Changing a minibinder against a DUF2188 protein

The target was a DUF2188 domain-containing protein from Hyphomicrobiales, possibly a single domain of it. Its site combined strands bearing histidine, tyrosine and arginine with loops rich in basic residues.

Target sequence: MSKGQHVVPSGGRWSVRSAGAKRASGTFATQEEAIADARQRARRQGTELYIHGRDGRIRERNTYTGRDPYPPKG

Starting binder, 88 residues: HRSRREQIREFLEQLEDQDDDIMVIETSPFAARIAQRIIRRFARENGDITVNMTPEGGEAFLYIQASSPEVLNRLIRVLRREFRRLLQ

Predicted structure:
């Protein structure tokens, strides 16, 4: 099963989706907005965040294990 | 350690119809390379399709964008057909 959240280009906008998902979880006007949404999802799930460039290639990977950067649970 | 046939089968099992024009697939690099070749051939006949692969942690992530969900789903049918042929 696919894990992690992906920020991908979507026409002139940016989408957040899990790998293998049939549709985006959200679509945003800017990459910054999409990253913020995907980061929240990845932190809650304790999973990876992958940020793709406009060519679709992954440019950045961040790992969230529930304690990175040491937030209190809850 | 997965055989090549197992990798083909596992990729084939992920090929579900999509609701939008973008697909991200996590798969083996071997299956991704085959898929990339098929997608590029399809694109020559069917217009603008972007396919890119990023290797990561022993896997590969395929990013695929078509001009519409209809075009993406036609590509998925071609991929499904071609990968089935590899298993025969």

All structures and all shifts in binding were computed, and none was checked by measurement. In each round, changes were made to the best design so far, the incumbent, and the variant was compared with it.

Round 1. D19E+F61L left predicted binding unchanged. In a binder loop, Glu19 kept the backbone hydrogen bond to target Lys22 and the salt bridge to target Arg23. On the third strand, Leu61 lay against target His6, Tyr50 and Ile58, as phenylalanine had, suggesting that this patch did not require an aromatic partner. The starting design stayed.

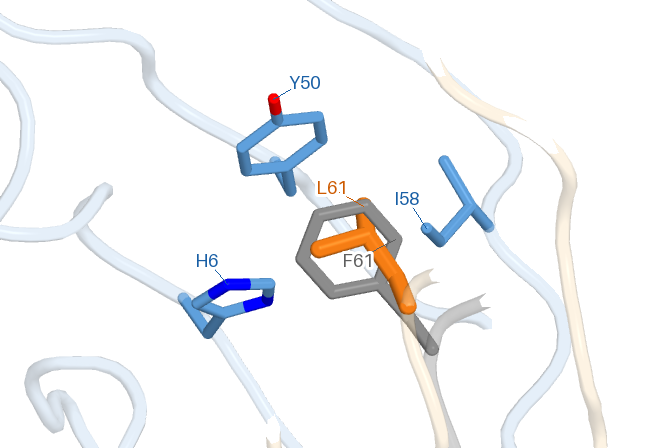
F61L beside target His6, Tyr50 and Ile58, with the old side chain gray, the new one orange and target residues blue. Throughout, dashed lines are the polar contacts of just the one model drawn; only those that persist from model to model count as bonds in the text.

Round 2. E56S+Y63V was predicted to be neutral and was not kept. Ser56, on the second strand, gave up a salt bridge to target Arg61. Val63, on the third, lost tyrosine's contacts with target Val8 and Pro9. New hydrogen bonds elsewhere, to target Arg17 and Ser10, may have compensated.

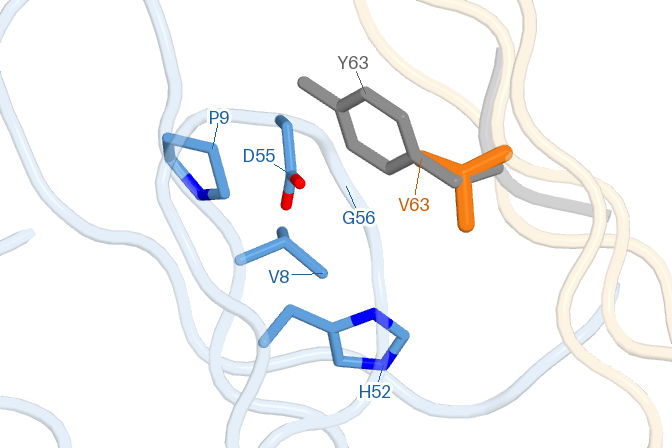
Y63V with target Val8, Pro9, His52 and Gly56.

Round 3. E26D+N52G reduced predicted binding and was discarded. On the first strand, Asp26 gained a hydrogen bond to target His6. On the second, Gly52 lost asparagine's hydrogen bonds to target Arg57 and the Asp55 backbone. Glycine also tends to destabilize strands, making it a plausible but unproven cause.

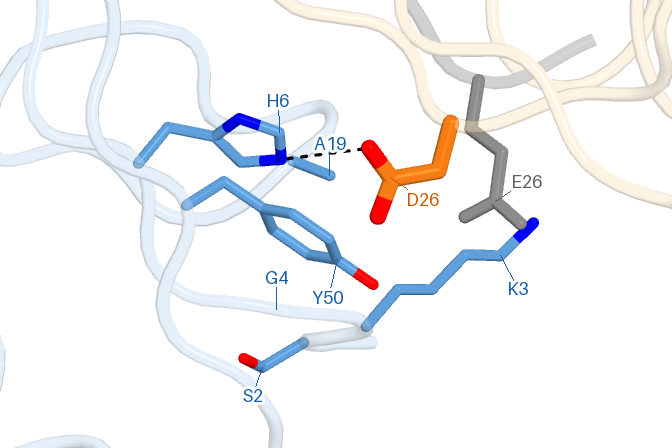
E26D with target Lys3, His6 and Ala19.

Round 4. D20Y+N52D was predicted to be strongly deleterious and was dropped. No reliable complex emerged, so the new contacts were unknown. Tyrosine could not reproduce the salt bridge from the binder's loop residue Asp20 to target Arg17, while Asp52 lacked the amide that had probably donated a hydrogen bond to the target's Asp55 backbone.

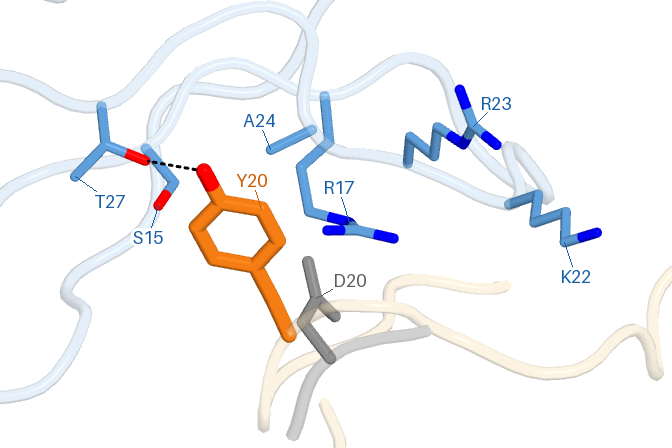
D20Y with target Arg17, Arg23 and Ala24.

Round 5. With D20Y+Y63K, predicted binding was far weaker, and the incumbent stood. The binder again could not be placed with confidence. The shared change cast suspicion on losing Asp20, although Lys63 also replaced a ring that had rested on target Val8 and Pro9 with a positive charge near a basic surface.

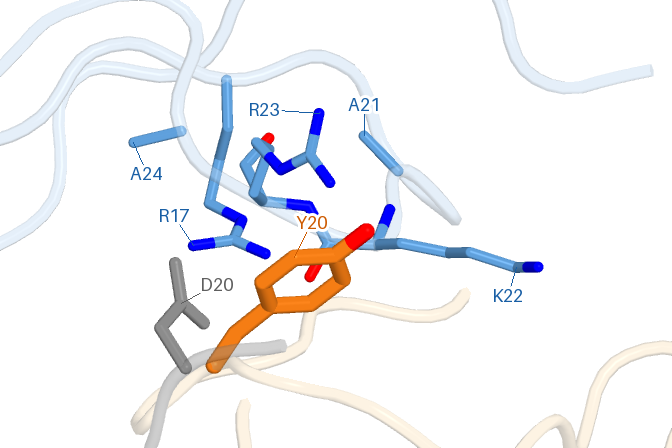
D20Y, overlaid on the earlier design's pose, with target Arg17, Lys22 and Ala24.

Round 6. F61I improved predicted binding and became the incumbent. Ile61 touched the same target residues as phenylalanine: His6, Tyr50 and Ile58. Nearby, binder Glu26 gained hydrogen bonds to target His6 and the Gly4 backbone, while a few contacts elsewhere lapsed. Because leucine had brought no gain in round 1, isoleucine's beta-branched shape, well suited to strands, may have mattered.

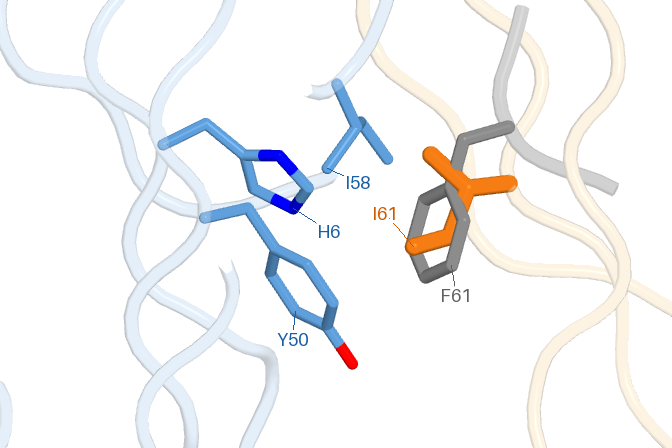
F61I with target His6, Tyr50 and Ile58.

Round 7. D19E+E56R made no difference to predicted binding and was set aside. Glu19 added a salt bridge to target Arg23, which Asp19 lacked in this incumbent. Arg56 left target Tyr50 and Arg61 and paired with target Glu48, so the charge reversal apparently traded one partner for another.

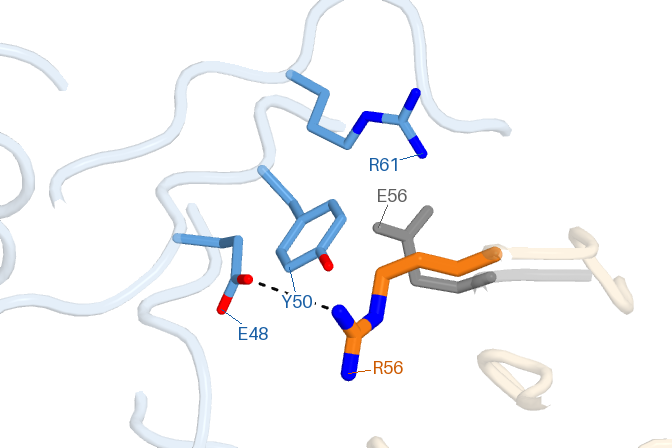
E56R with target Glu48, Tyr50 and Arg61.

Round 8. D19T+E26H was predicted to be neutral, leaving the incumbent in place. Thr19 preserved the backbone hydrogen bond to target Lys22, which needed no particular side chain. His26 lost the bond to target Gly4 but kept one to His6 and reached Tyr50. Neither acidic group seemed essential.

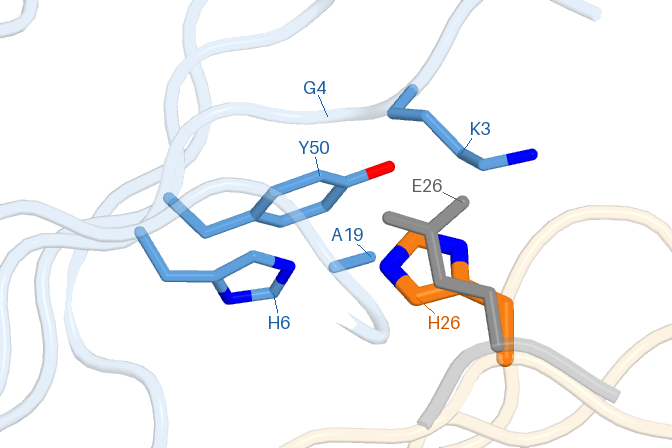
E26H with target Gly4, His6 and Tyr50.

Round 9. Predicted binding was unchanged by D17E+E26M, which was not retained. Binder loop residue 17 only grazed target Lys22 in either form. Met26 still touched target Lys3 but lost both of glutamate's hydrogen bonds, weakening the case that those bonds explained round 6.

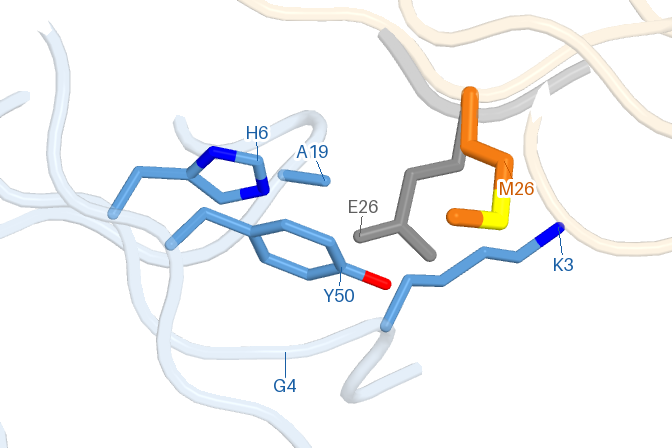
E26M with target Lys3, Gly4 and His6.

Round 10. T54Q+E56M was predicted to be beneficial, and both second-strand changes were carried forward. Gln54 added a hydrogen bond to the backbone of target Ile58, which threonine had only rested against in the incumbent. Met56 exchanged the salt bridge to target Arg61 for nonpolar contact with Ile58, while staying against Tyr50. Fuller coverage of this hydrophobic patch was a reasonable explanation, but neither change was tested alone.

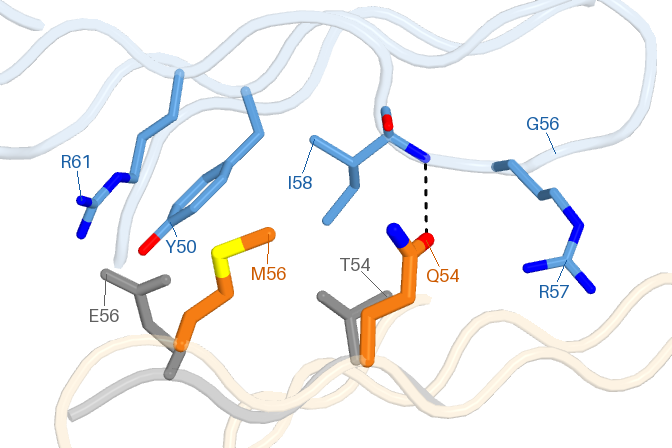
T54Q+E56M with target Tyr50, Ile58 and Arg61.

Round 11. N52T left predicted binding unchanged and was not adopted. Thr52 lost the hydrogen bond to the target's Asp55 backbone and only brushed that loop. The bond appeared dispensable, at least when a strand-favoring residue took asparagine's place.

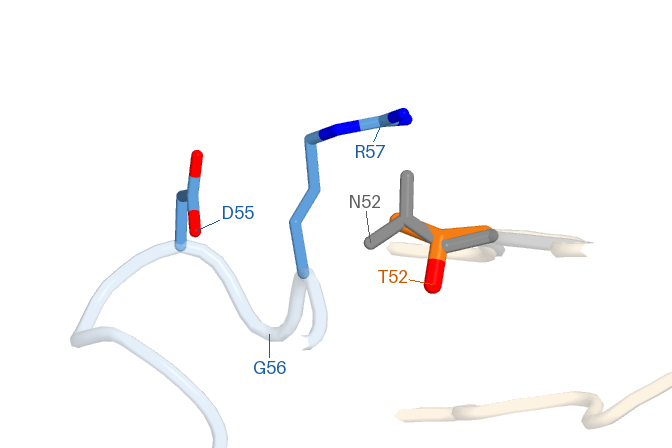
N52T with target Asp55, Gly56 and Arg57.

Round 12. D19E+I22E gave stronger predicted binding and became the incumbent. Glu19 formed a salt bridge to target Arg23. On the first strand, Ile22 had made little contact, whereas Glu22 lay against target Arg17 and hydrogen-bonded to it through the binder backbone. Binder Asp20 also gained contacts with target Lys22 and Arg23. Added negative charge probably suited this basic region. D19E had appeared in two neutral pairs, hinting at a role for I22E without isolating it.

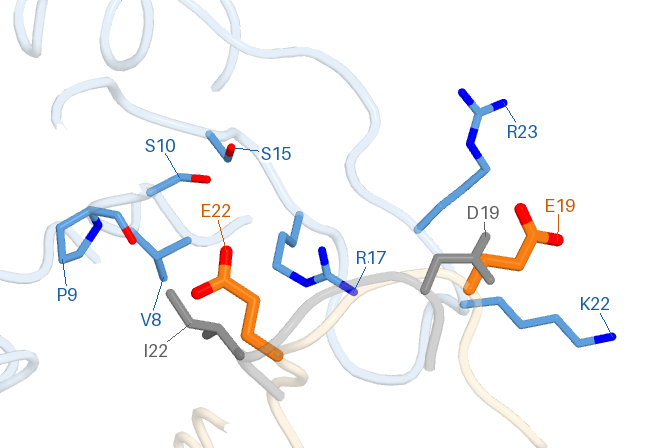
D19E+I22E with target Arg17, Lys22 and Arg23.

Round 13. Q18V+N52T was predicted to impair binding and was rejected. Val18 touched target Lys22 as glutamine had, but its loop neighbors Glu19 and Asp20 each lost a contact with that lysine. Thr52 traded contacts with target Asp55 and Gly56 for one with Arg57. Since N52T had been neutral on the previous incumbent, disturbance of the loop by valine was the likelier cause.

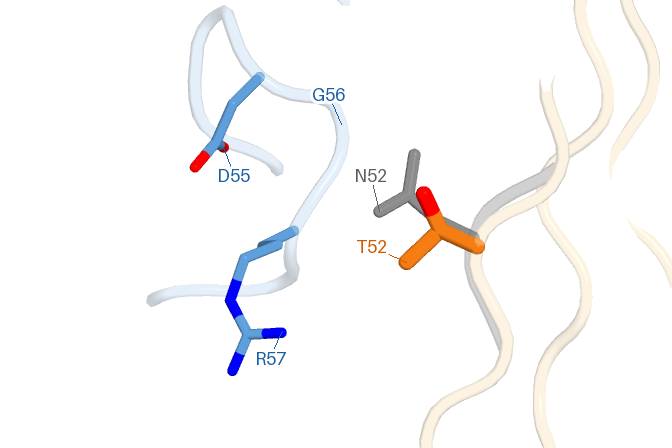
N52T with target Asp55, Gly56 and Arg57.

Round 14. E16I+E19D was neutral for predicted binding, so the incumbent remained. In the binder loop, Ile16 lost a salt bridge to target Lys22 but still lay against it. Asp19 reproduced glutamate's contacts, including the salt bridge to target Arg23. Either acid apparently served at position 19.

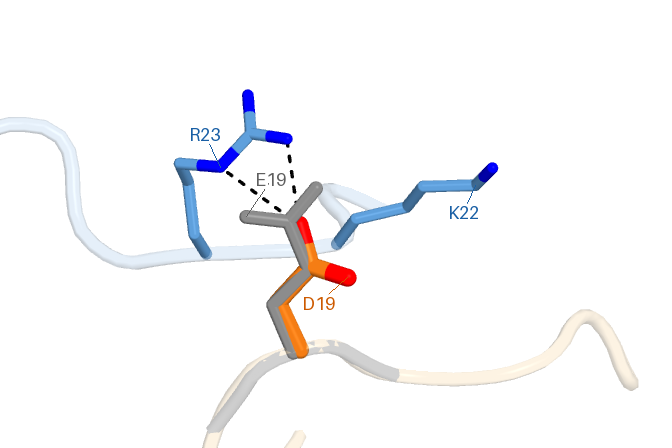
E19D with target Lys22 and Arg23.

Round 15. Q18W+E26W greatly reduced predicted binding and was discarded. Trp18 spread beyond target Lys22 onto Gly20 and Ala21. Trp26 reached target Tyr50 and hydrogen-bonded to the Lys3 backbone instead of Gly4 and His6. Meanwhile, binder Glu19 and Asp20 lost contacts with the target's basic loop, suggesting that the bulky rings had disturbed the fit.

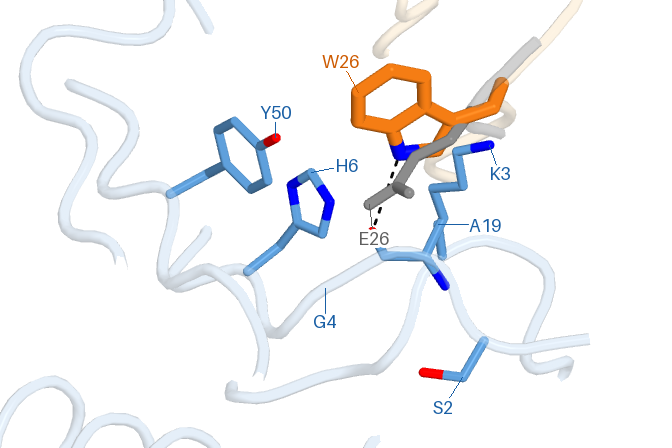
E26W with target Lys3, His6, Ala19 and Tyr50.

Round 16. For E26W+G57Q, predicted binding was much weaker, and neither change was kept. The complex was too uncertain for contacts to be read. Tryptophan may have been too large beside target His6, where smaller replacements had fitted. Alternatively, the binder loop may have needed the flexibility of Gly57, which had scarcely touched target Arg61.

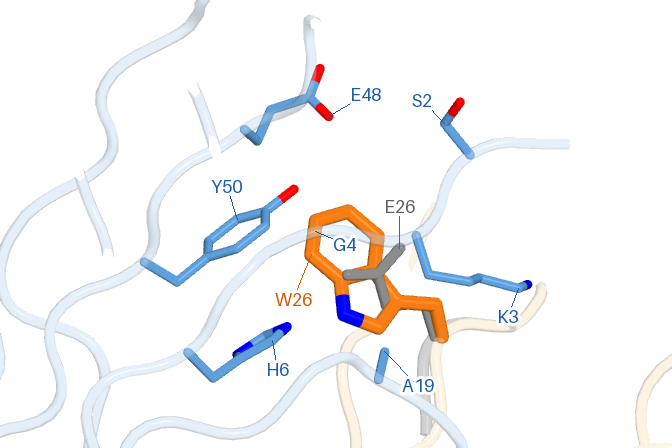
E26W, overlaid on the earlier design's pose, with target Lys3, His6 and Tyr50.

Round 17. D20E+Q65Y was predicted to impair binding severely and was rejected. Glu20 kept the salt bridge to target Arg17 and the hydrogen bond to Ala24, but lost close packing against Arg17 and the backbone bond to Lys22. On the third strand, Gln65 had grazed target Pro9; Tyr65 found no stable partner, and binder Tyr63 lost its packing on that proline. Aspartate's shorter reach may have mattered, though either change could have been responsible.

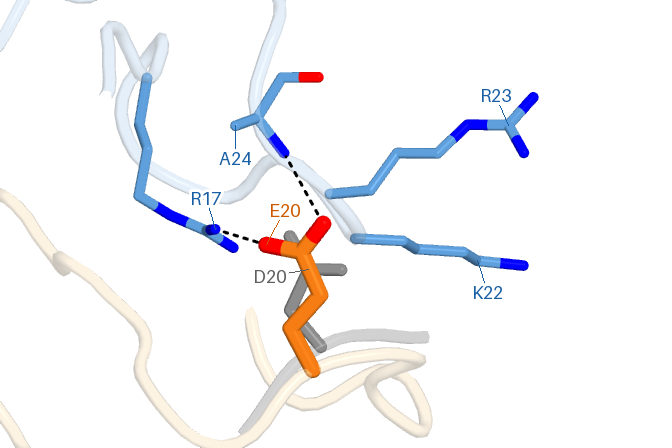
D20E with target Arg17, Lys22, Arg23 and Ala24.

The best design overall came from round 12 and carried D19E+I22E+T54Q+E56M+F61I. Its predicted binding was far stronger than that of the starting design, and its interface was modelled with confidence.

Final binder: HRSRREQIREFLEQLEDQEDDEMVIETSPFAARIAQRIIRRFARENGDITVNMQPMGGEAILYIQASSPEVLNRLIRVLRREFRRLLQ

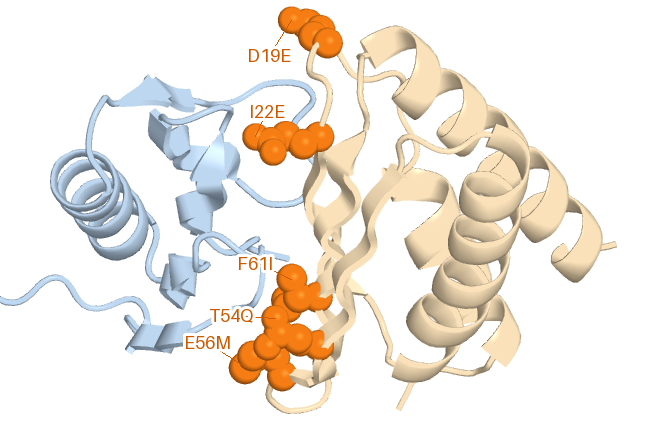
The final complex, with the target pale blue, the binder pale orange and side chains that differ from the start shown as orange spheres.

The predictions favored an acidic binder segment facing target Arg17, Lys22 and Arg23: aspartate at position 20, glutamate at 22 and either acid at 19. Against target His6, Tyr50 and Ile58, they favored nonpolar side chains, with isoleucine at 61 the only gain traced to a single change. Methionine at 56 was favored together with glutamine at 54, which bonded to the target backbone. Binder Val24, paired through its backbone with target Gly20 and never varied, and Tyr63, against target Val8 and Pro9, also carried the modelled interface, although valine at 63 was tolerated in one pair.

The predictions argued against replacing binder Asp20 or Gln18, against tryptophan at 26, and against glycine or aspartate at 52. Each of these was tested only alongside another change, so the warnings remained inferences.